# Nanobody variants against H/ACA ribonucleoprotein complex subunit 2

The target is the eukaryotic protein H/ACA ribonucleoprotein complex subunit 2. The site modelled for the nanobody (VHH) spans one face of a helix, the neighboring strands and the loops around them.

Target sequence: MGTEIVVNPKAYPLPDAQLTITILDLIQQAANYKQLKKSANEATKTLNRGISEFVVMAADIESLEILLHLPLLAEDKNVPYVFVPSKQALGRACGVTRSVIACSVTSIEGS

Starting nanobody sequence: EVQLVESGGGVVQPGGSLRLSCAASGFAVSTYIMYWYRQAAGIERELIASIFRRGSIFYVDSVKGRFTISRDNSENTMYLQMNSLRAEDTGLYYCAALNANPGVPVSDYRLYWGQGTLVTVSS

Here is the predicted structure of the unmutated complex.
């Protein structure tokens, strides 16, 4: 890591390469269905609305604390979550050219 | 202890149908993310269908409308109903599972794979 990251125990250990590839494939499939929200704020909304299937976050952001409410909220709502190593790779899986720091697979199509 | 066993592959003519089964043991099929990959010769595996714990279902565009993923809790089995089969559907089909359940730490997430079942679509 070229930047200092405060490793939250819930973000560490990160999934290995094969698990990461599988997670990103599943994200890309949900994105193709427009059943993926692509921000921390939108992920929060899907959890509160009870429509989230799975939350994926990036661990390589400078200020990880902006995401740390998501693991707690996901646990409260009985939704699985995971951190992946690269916000750029997550962005590509989400079908965008920018980095994505958090996303949520939803049980209903996004508006 | 967790095992996935595929069956139902075979040789079929274009336009035909097959139903693949993925019998699971060591977990309930309703509790994991489950999915099908396929692999044609010389090509990387392609995720073709997935079903999430709350019942959300996704397909790749090339099979949408022709394939149906489902699961049967009483038989602890996931299915892939394949209709209107085409030559390009030929390949080795794997069922798979990811135990990303609520309350499972990431260090305990595991990928489980079957050994694959061959589907050949040819005249």
């Amino acid at each position: 890591m070229g930047t200092e990251i405060v490793v939250n125990p819930k973000a560490y250990p990160l999934p290995d390469a094969q698990l990461t590839i599988t997670i990103l494939d599943l994200i890309q499939q949900a994105a193709n269905y427009k059943q993926l929200k692509k921000s921390a704020n939108e992920a929060t909304k899907t959890l509160n609305r009870g429509i989230s299937e799975f939350v994926v976050m990036a661990a390589d952001i400078e200020s990880l604390e902006i995401l740390l409410h998501l693991p707690l909220l996901a646990e409260d709502k009985n939704v699985p979550y995971v951190f992946v190593p690269s916000k750029q790779a997550l962005g590509r899986a989400c079908g965008v050219t920018r980095s994505v720091i958090a996303c949520s697979v939803t049980s209903i199509e996004g508006s | 202890e967790v095992q996935l066993v595929e069956s139902g592959g075979g040789v079929v003519q274009p336009g035909g149908s097959l139903r693949l089964s993925c019998a699971a043991s060591g977990f309930a099929v309703s509790t994991y993310i489950m999915y099908w990959y396929r692999q044609a010769a010389g090509i990387e595996r392609e995720l073709i269908a997935s079903i999430f714990r709350r019942g959300s279902i996704f397909y790749v565009d090339s099979v949408k409308g022709r394939f149906t993923i489902s699961r049967d809790n009483s038989e602890n089995t996931m299915y892939l109903q394949m209709n209107s089969l085409r030559a390009e559907d030929t390949g080795l089909y794997y069922c798979a599972a990811l135990n990303a359940n609520p309350g499972v730490p990431v260090s305990d997430y595991r990928l489980y794979w079957g050994q694959g079942t061959l589907v050949t679509v040819s005249s």

Numbering is sequential along each chain and follows no antibody scheme. The target's helix presents L19, T22, D25, L26, Q29 and Y33, its strands supply E53, F54, Y81 and V105, and its loops add P13, N78 and P80. Each variant makes one replacement in the working design, meaning the best design so far, and is compared with it. All structures and outcomes here come from a computational model, so they are plausible predictions that no measurement has checked.

1. F52Y, in CDR2, leaves predicted binding about unchanged. The binder's F52 sits among target L26, E53, F54 and V105, a largely hydrophobic patch. Tyrosine keeps three of these partners but loses L26, and binder A100 parts from target F54. An aromatic ring seems to serve here with or without a hydroxyl, and the working design keeps phenylalanine.

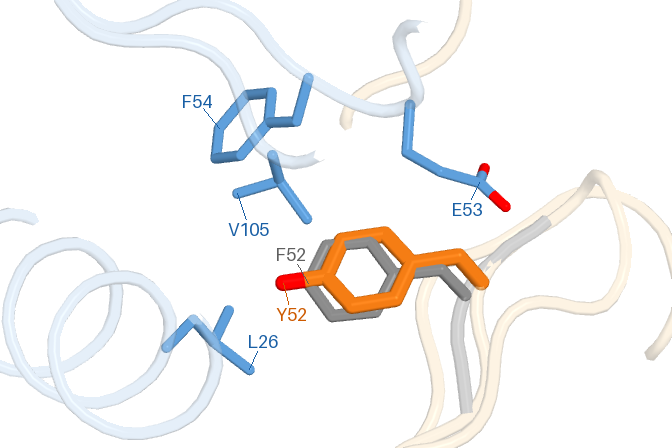
F52Y beside target L26, E53, F54 and V105, with the old side chain in gray, the new one in orange and target residues in blue. Throughout, dashed lines are the polar contacts of just the one model drawn; the description keeps to bonds found in a majority of the models.

2. L98V, in CDR3, makes little difference to computed binding. Leucine and valine both rest against target L19, so the shorter hydrophobic side chain appears able to do the same job. The replacement is not carried forward.

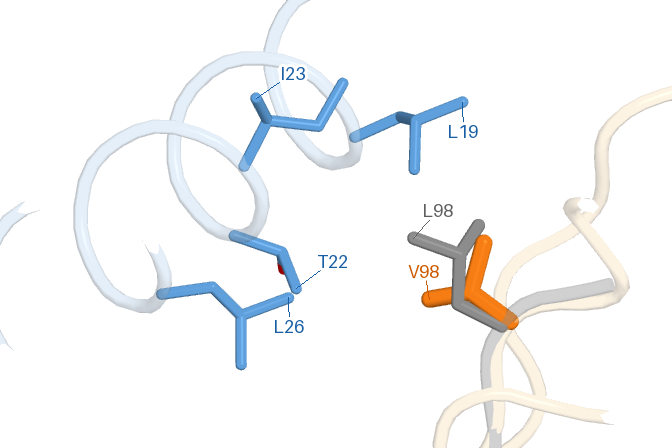
L98V with target L19, T22, I23 and L26.

3. L98K is predicted to impair binding severely. Where leucine touches target L19, the lysine variant has no reliable placement on the target, so its contacts cannot be read. Since valine is tolerated, the likely cause is the cost of taking a charged group out of water and setting it against a hydrophobic surface. L98 stays.

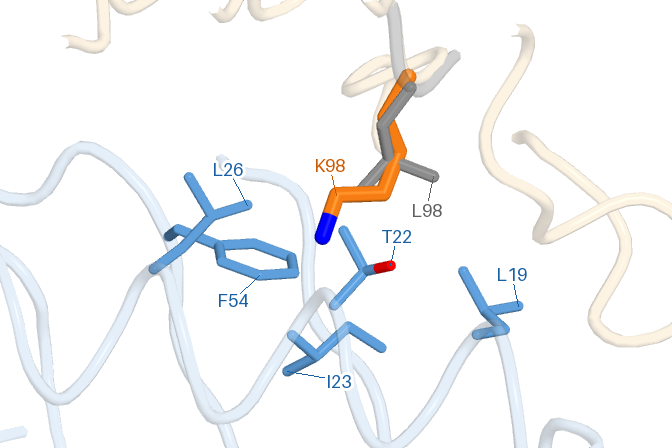
L98K, overlaid on the working design's pose, with target L19, T22, I23, L26 and F54.

4. With S50F, in CDR2, computed binding goes down sharply. The small serine makes a hydrogen bond to target Q29. Phenylalanine lies against target L26 and Q29 but cannot form that bond. Its neighbors lose contacts too: binder I33 leaves target L26, and binder Y37 and L47 both leave target D25. The ring probably wedges this face of the nanobody away from the helix, and serine is retained.

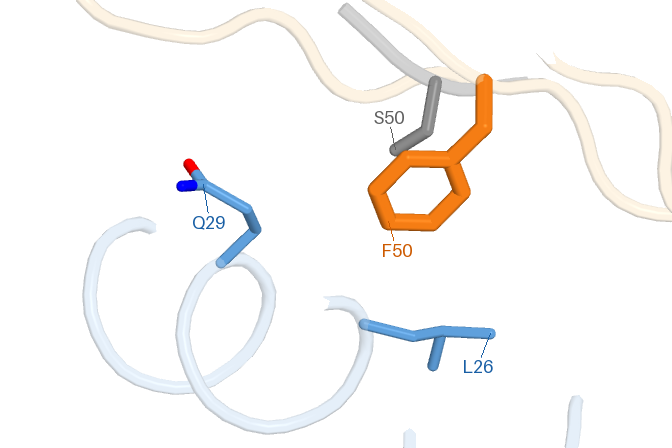
S50F next to target L26 and Q29.

5. P102Y, in CDR3, is computed to be roughly neutral. Proline touches target N78 and P80, while tyrosine touches N78 and V79. Exchanging one partner for another along the same target loop seems an even trade, and the working design is left as it is.

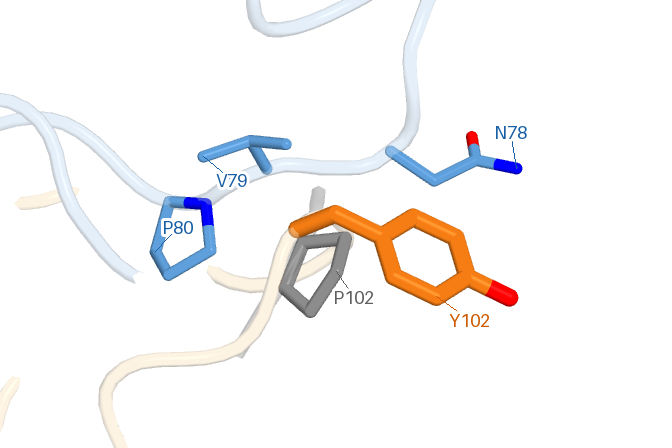
P102Y with target N78, V79 and P80.

6. S50H greatly reduces predicted binding. Serine's hydrogen bond to target Q29 has no counterpart to examine, because the model cannot dock this variant with confidence. Histidine is capable of hydrogen bonding, yet it fares like phenylalanine, which suggests that bulk is the difficulty at this position. S50 remains.

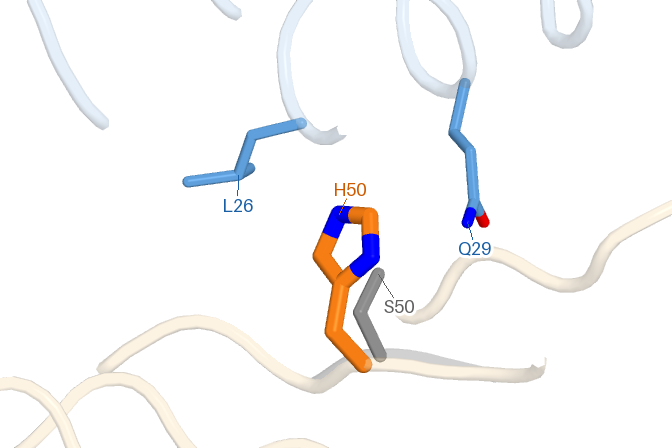
S50H near target L26 and Q29.

7. Predicted binding is essentially unchanged by P102V. Like tyrosine, valine keeps target N78 and swaps P80 for V79; binder S107 also loses its contact with target P13. Three quite different side chains perform alike, so this position appears to ask little in the way of shape. Proline stays.

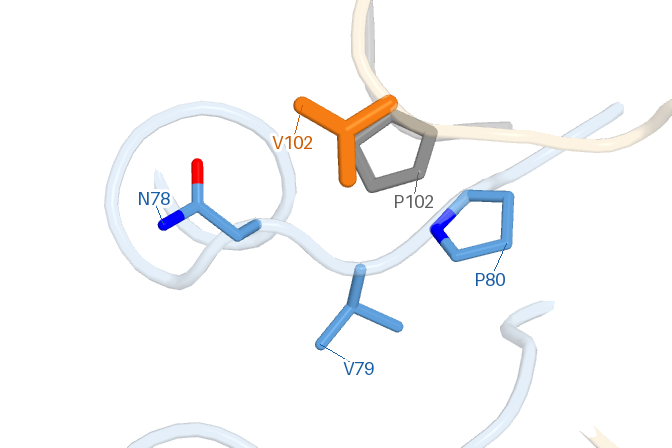
P102V beside target N78, V79 and P80.

8. S56T, in CDR2, is predicted to improve binding. Serine lies against target E53 and hydrogen bonds to it through both backbone and side chain. Threonine preserves all of this and also reaches target S107. Its extra methyl group may fill a little space, and its branching may steady the hydroxyl against the glutamate. T56 enters the working design.

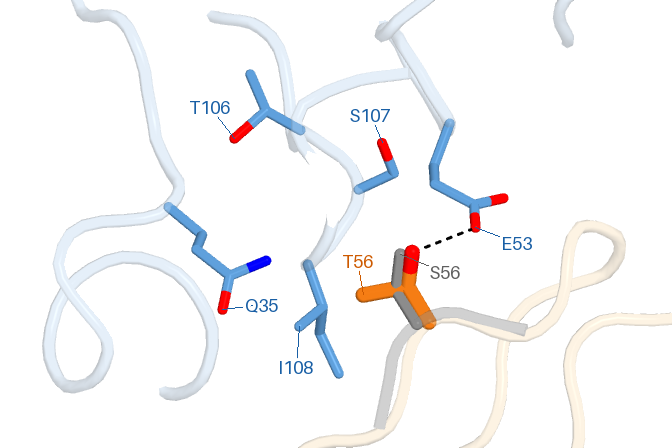
S56T with target Q35, E53, T106, S107 and I108.

9. V106L, in CDR3, leaves computed binding about level. In the current working design valine touches target Y81, and the longer leucine extends to target P13 as well. The added contact brings no clear predicted benefit, so valine is kept.

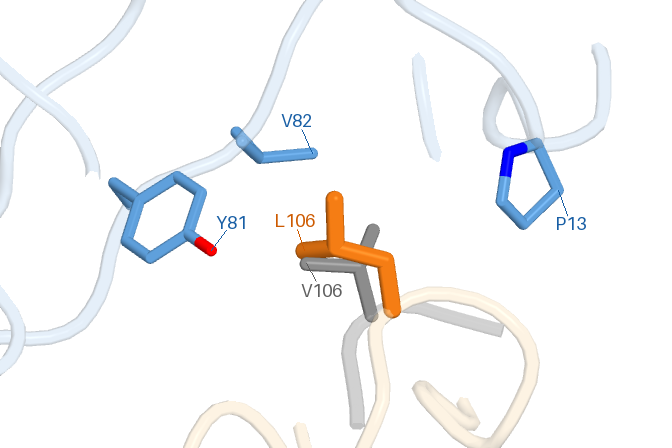
V106L near target P13, Y81 and V82.

10. F58W, in CDR2, is computed to be strongly unfavorable. Phenylalanine nestles among target Q29, A30, Y33, Q35 and V105. Tryptophan keeps them all, adds target L26 and forms a hydrogen bond to target Q35. Farther off, binder Y37 gains a hydrogen bond to target T22 and binder W113 meets target Q18. However, binder I33 and L47 lose target L26, and binder F52 loses target F54. The larger ring apparently gains its contacts at the expense of the hydrophobic packing around it. F58 stays.

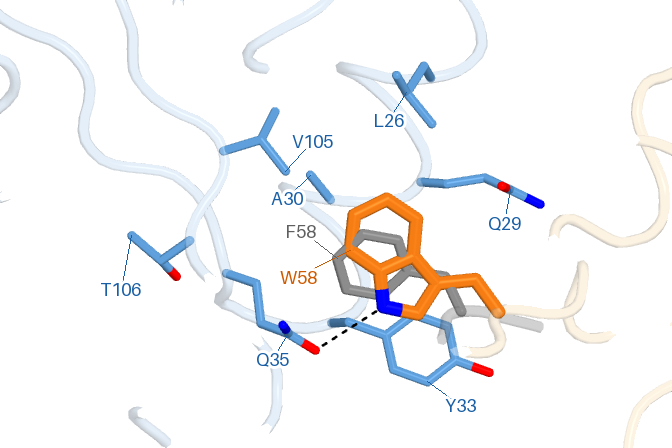
F58W among target L26, Q29, A30, Y33, Q35 and V105.

11. Computed binding goes down steeply with F52E. Phenylalanine covers target L26, E53, F54 and V105, whereas the glutamate variant yields no dependable model of the complex. Glutamate would bring a negative charge to a hydrophobic patch, close to the like charge of target E53. Either that or the missing ring could explain why it differs so much from tyrosine. F52 is retained.

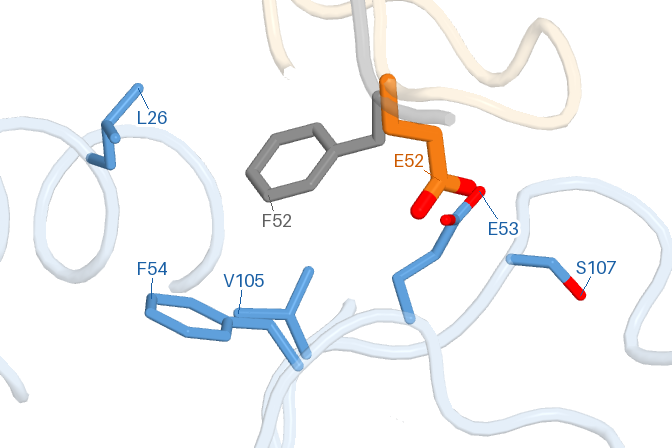
F52E, overlaid on the working design's pose, with target L26, E53, F54, V105 and S107.

12. Y35L, in CDR1, improves predicted binding. Tyrosine leans on target T22, while leucine turns to target L26, a good hydrophobic match. Binder Y37 picks up a hydrogen bond to target T22, although binder L111 loses target Q18. The smaller aliphatic side chain may let this face of the nanobody settle more comfortably on the helix. L35 is carried forward with T56.

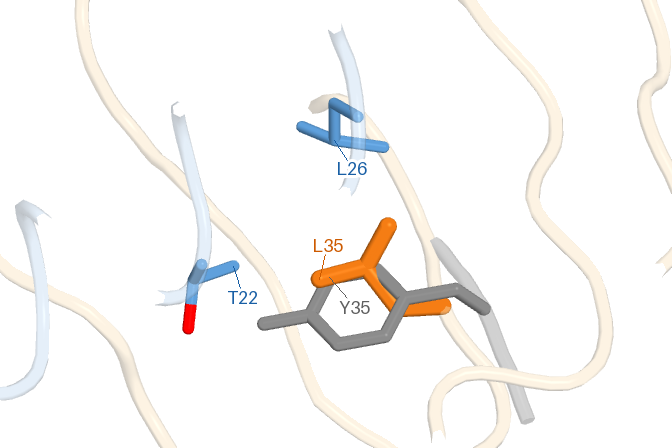
Y35L with target T22 and L26.

13. With Y109K, in CDR3, computed binding goes up. In the working design tyrosine only grazes target L19 and Y81. Lysine lies along target Y81 and donates a hydrogen bond to its backbone, which tyrosine also bonds to in the starting model but no longer holds. Binder G103 gains a backbone hydrogen bond to target E75, while binder R53 loses its bond to target N78 and binder L98 leaves target L19. The flexible lysine may help CDR3 find a better seat; it makes no salt bridge that would point to charge pairing. K109 joins the working design.

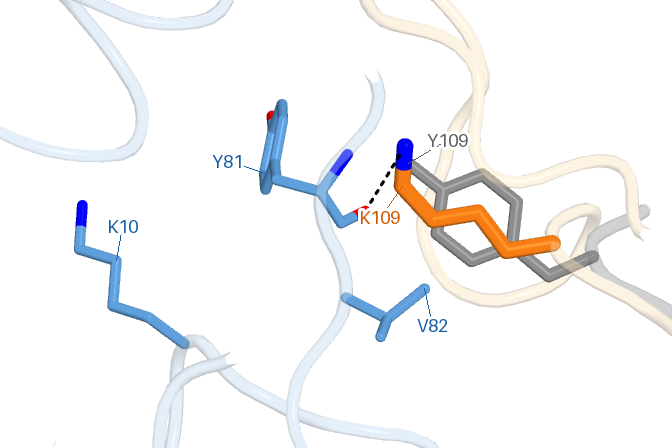
Y109K beside target K10, Y81 and V82.

14. A100W, in CDR3, reduces predicted binding. Alanine makes a backbone-to-backbone hydrogen bond with target Y81. Tryptophan gives this up for side-chain contacts with target P13, P15, L19 and V82. Binder R53 and L98 recover their earlier partners, but binder P102 leaves target P80, and the hydrogen bonds from binder Y37 to target D25 and from binder G103 to target E75 disappear. The new hydrophobic contact seems not to repay these losses, and alanine stays.

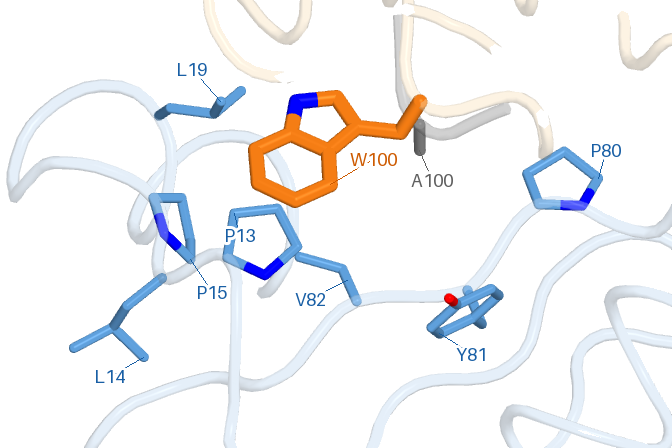
A100W with target P13, P15, L19, P80, Y81 and V82.

15. Y59F, in CDR2, has no appreciable effect on predicted binding. Both residues hydrogen bond to target Y33 through the backbone, which probably explains why the side-chain hydroxyl is dispensable. The working design keeps tyrosine.

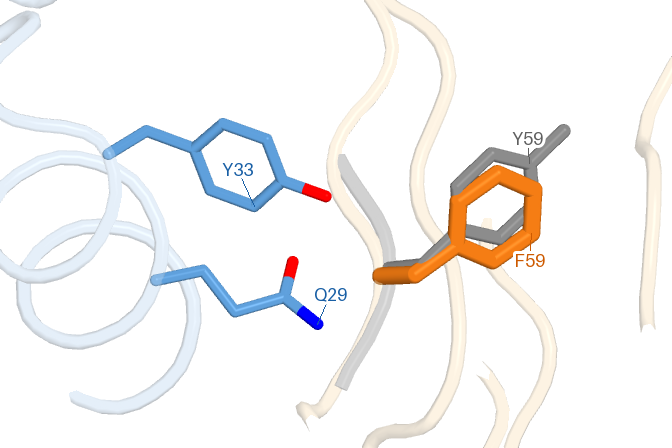
Y59F near target Q29 and Y33.

16. R54S, in CDR2, is computed to be about neutral. Arginine bonds to the backbone of target G50, rests on target E53 and bonds to that glutamate through its own backbone. Serine replaces these contacts with a side-chain hydrogen bond to target E53. Meanwhile binder R53 regains the backbone of target N78, and binder T56 loses its backbone bond to target E53. The loop seems to have alternative polar arrangements of similar worth. R54 remains.

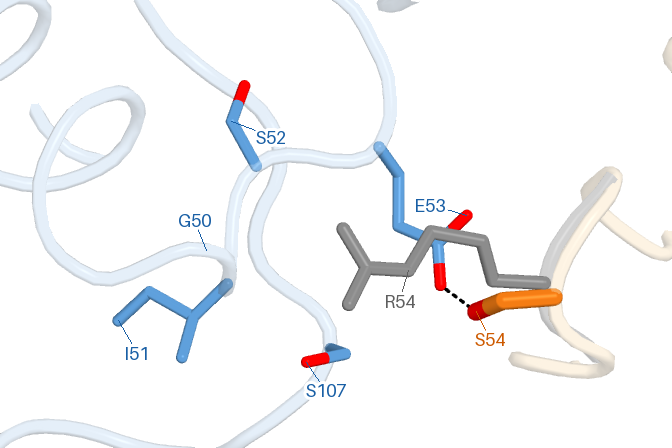
R54S with target G50, I51, S52, E53 and S107.

17. Predicted binding holds about steady with L111I, in CDR3. Leucine and isoleucine both touch target L19 and T22, so moving the branch point of the side chain appears to matter little. Leucine is kept.

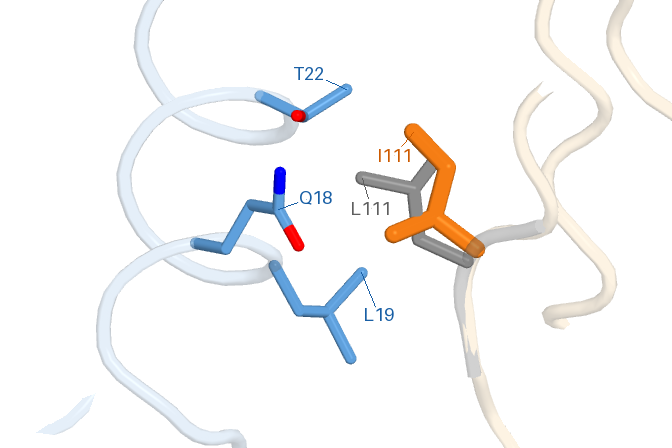
L111I beside target Q18, L19 and T22.

The best design overall carries Y35L, S56T and Y109K. Its predicted binding is greatly improved over that of the starting nanobody, and its interface is modelled with confidence.

Final nanobody sequence: EVQLVESGGGVVQPGGSLRLSCAASGFAVSTYIMLWYRQAAGIERELIASIFRRGTIFYVDSVKGRFTISRDNSENTMYLQMNSLRAEDTGLYYCAALNANPGVPVSDKRLYWGQGTLVTVSS

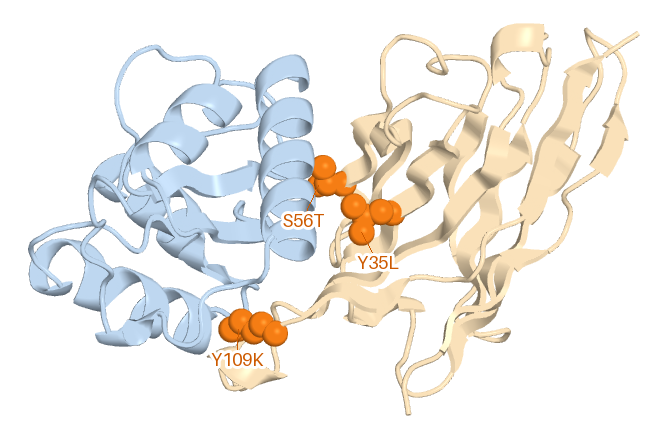
The final complex, with the target in pale blue, the binder in pale orange and the side chains that differ from the start as orange spheres.

The predictions favor a binder that covers the hydrophobic patch of target L26, F54 and V105 without crowding it. On the binder, that means leucine over tyrosine at 35, phenylalanine or tyrosine at 52, and phenylalanine over tryptophan at 58, with framework L47 alongside. Aliphatic side chains suit binder positions 98 and 111, where the exact shape seems less important.

Around this patch, the model prefers side chains that make hydrogen bonds or leave room for them: serine at binder 50 for target Q29, threonine at 56 for target E53, and alanine at 100 and lysine at 109 for the backbone of target Y81. Binder positions 54, 59, 102 and 106 accept the replacements tried with little predicted gain or loss. The predictions argue against lysine at 98 and glutamate at 52, where charge would meet hydrophobic surface, and against added bulk at 50, 58 and 100, where a larger ring can collect contacts of its own while its neighbors lose theirs.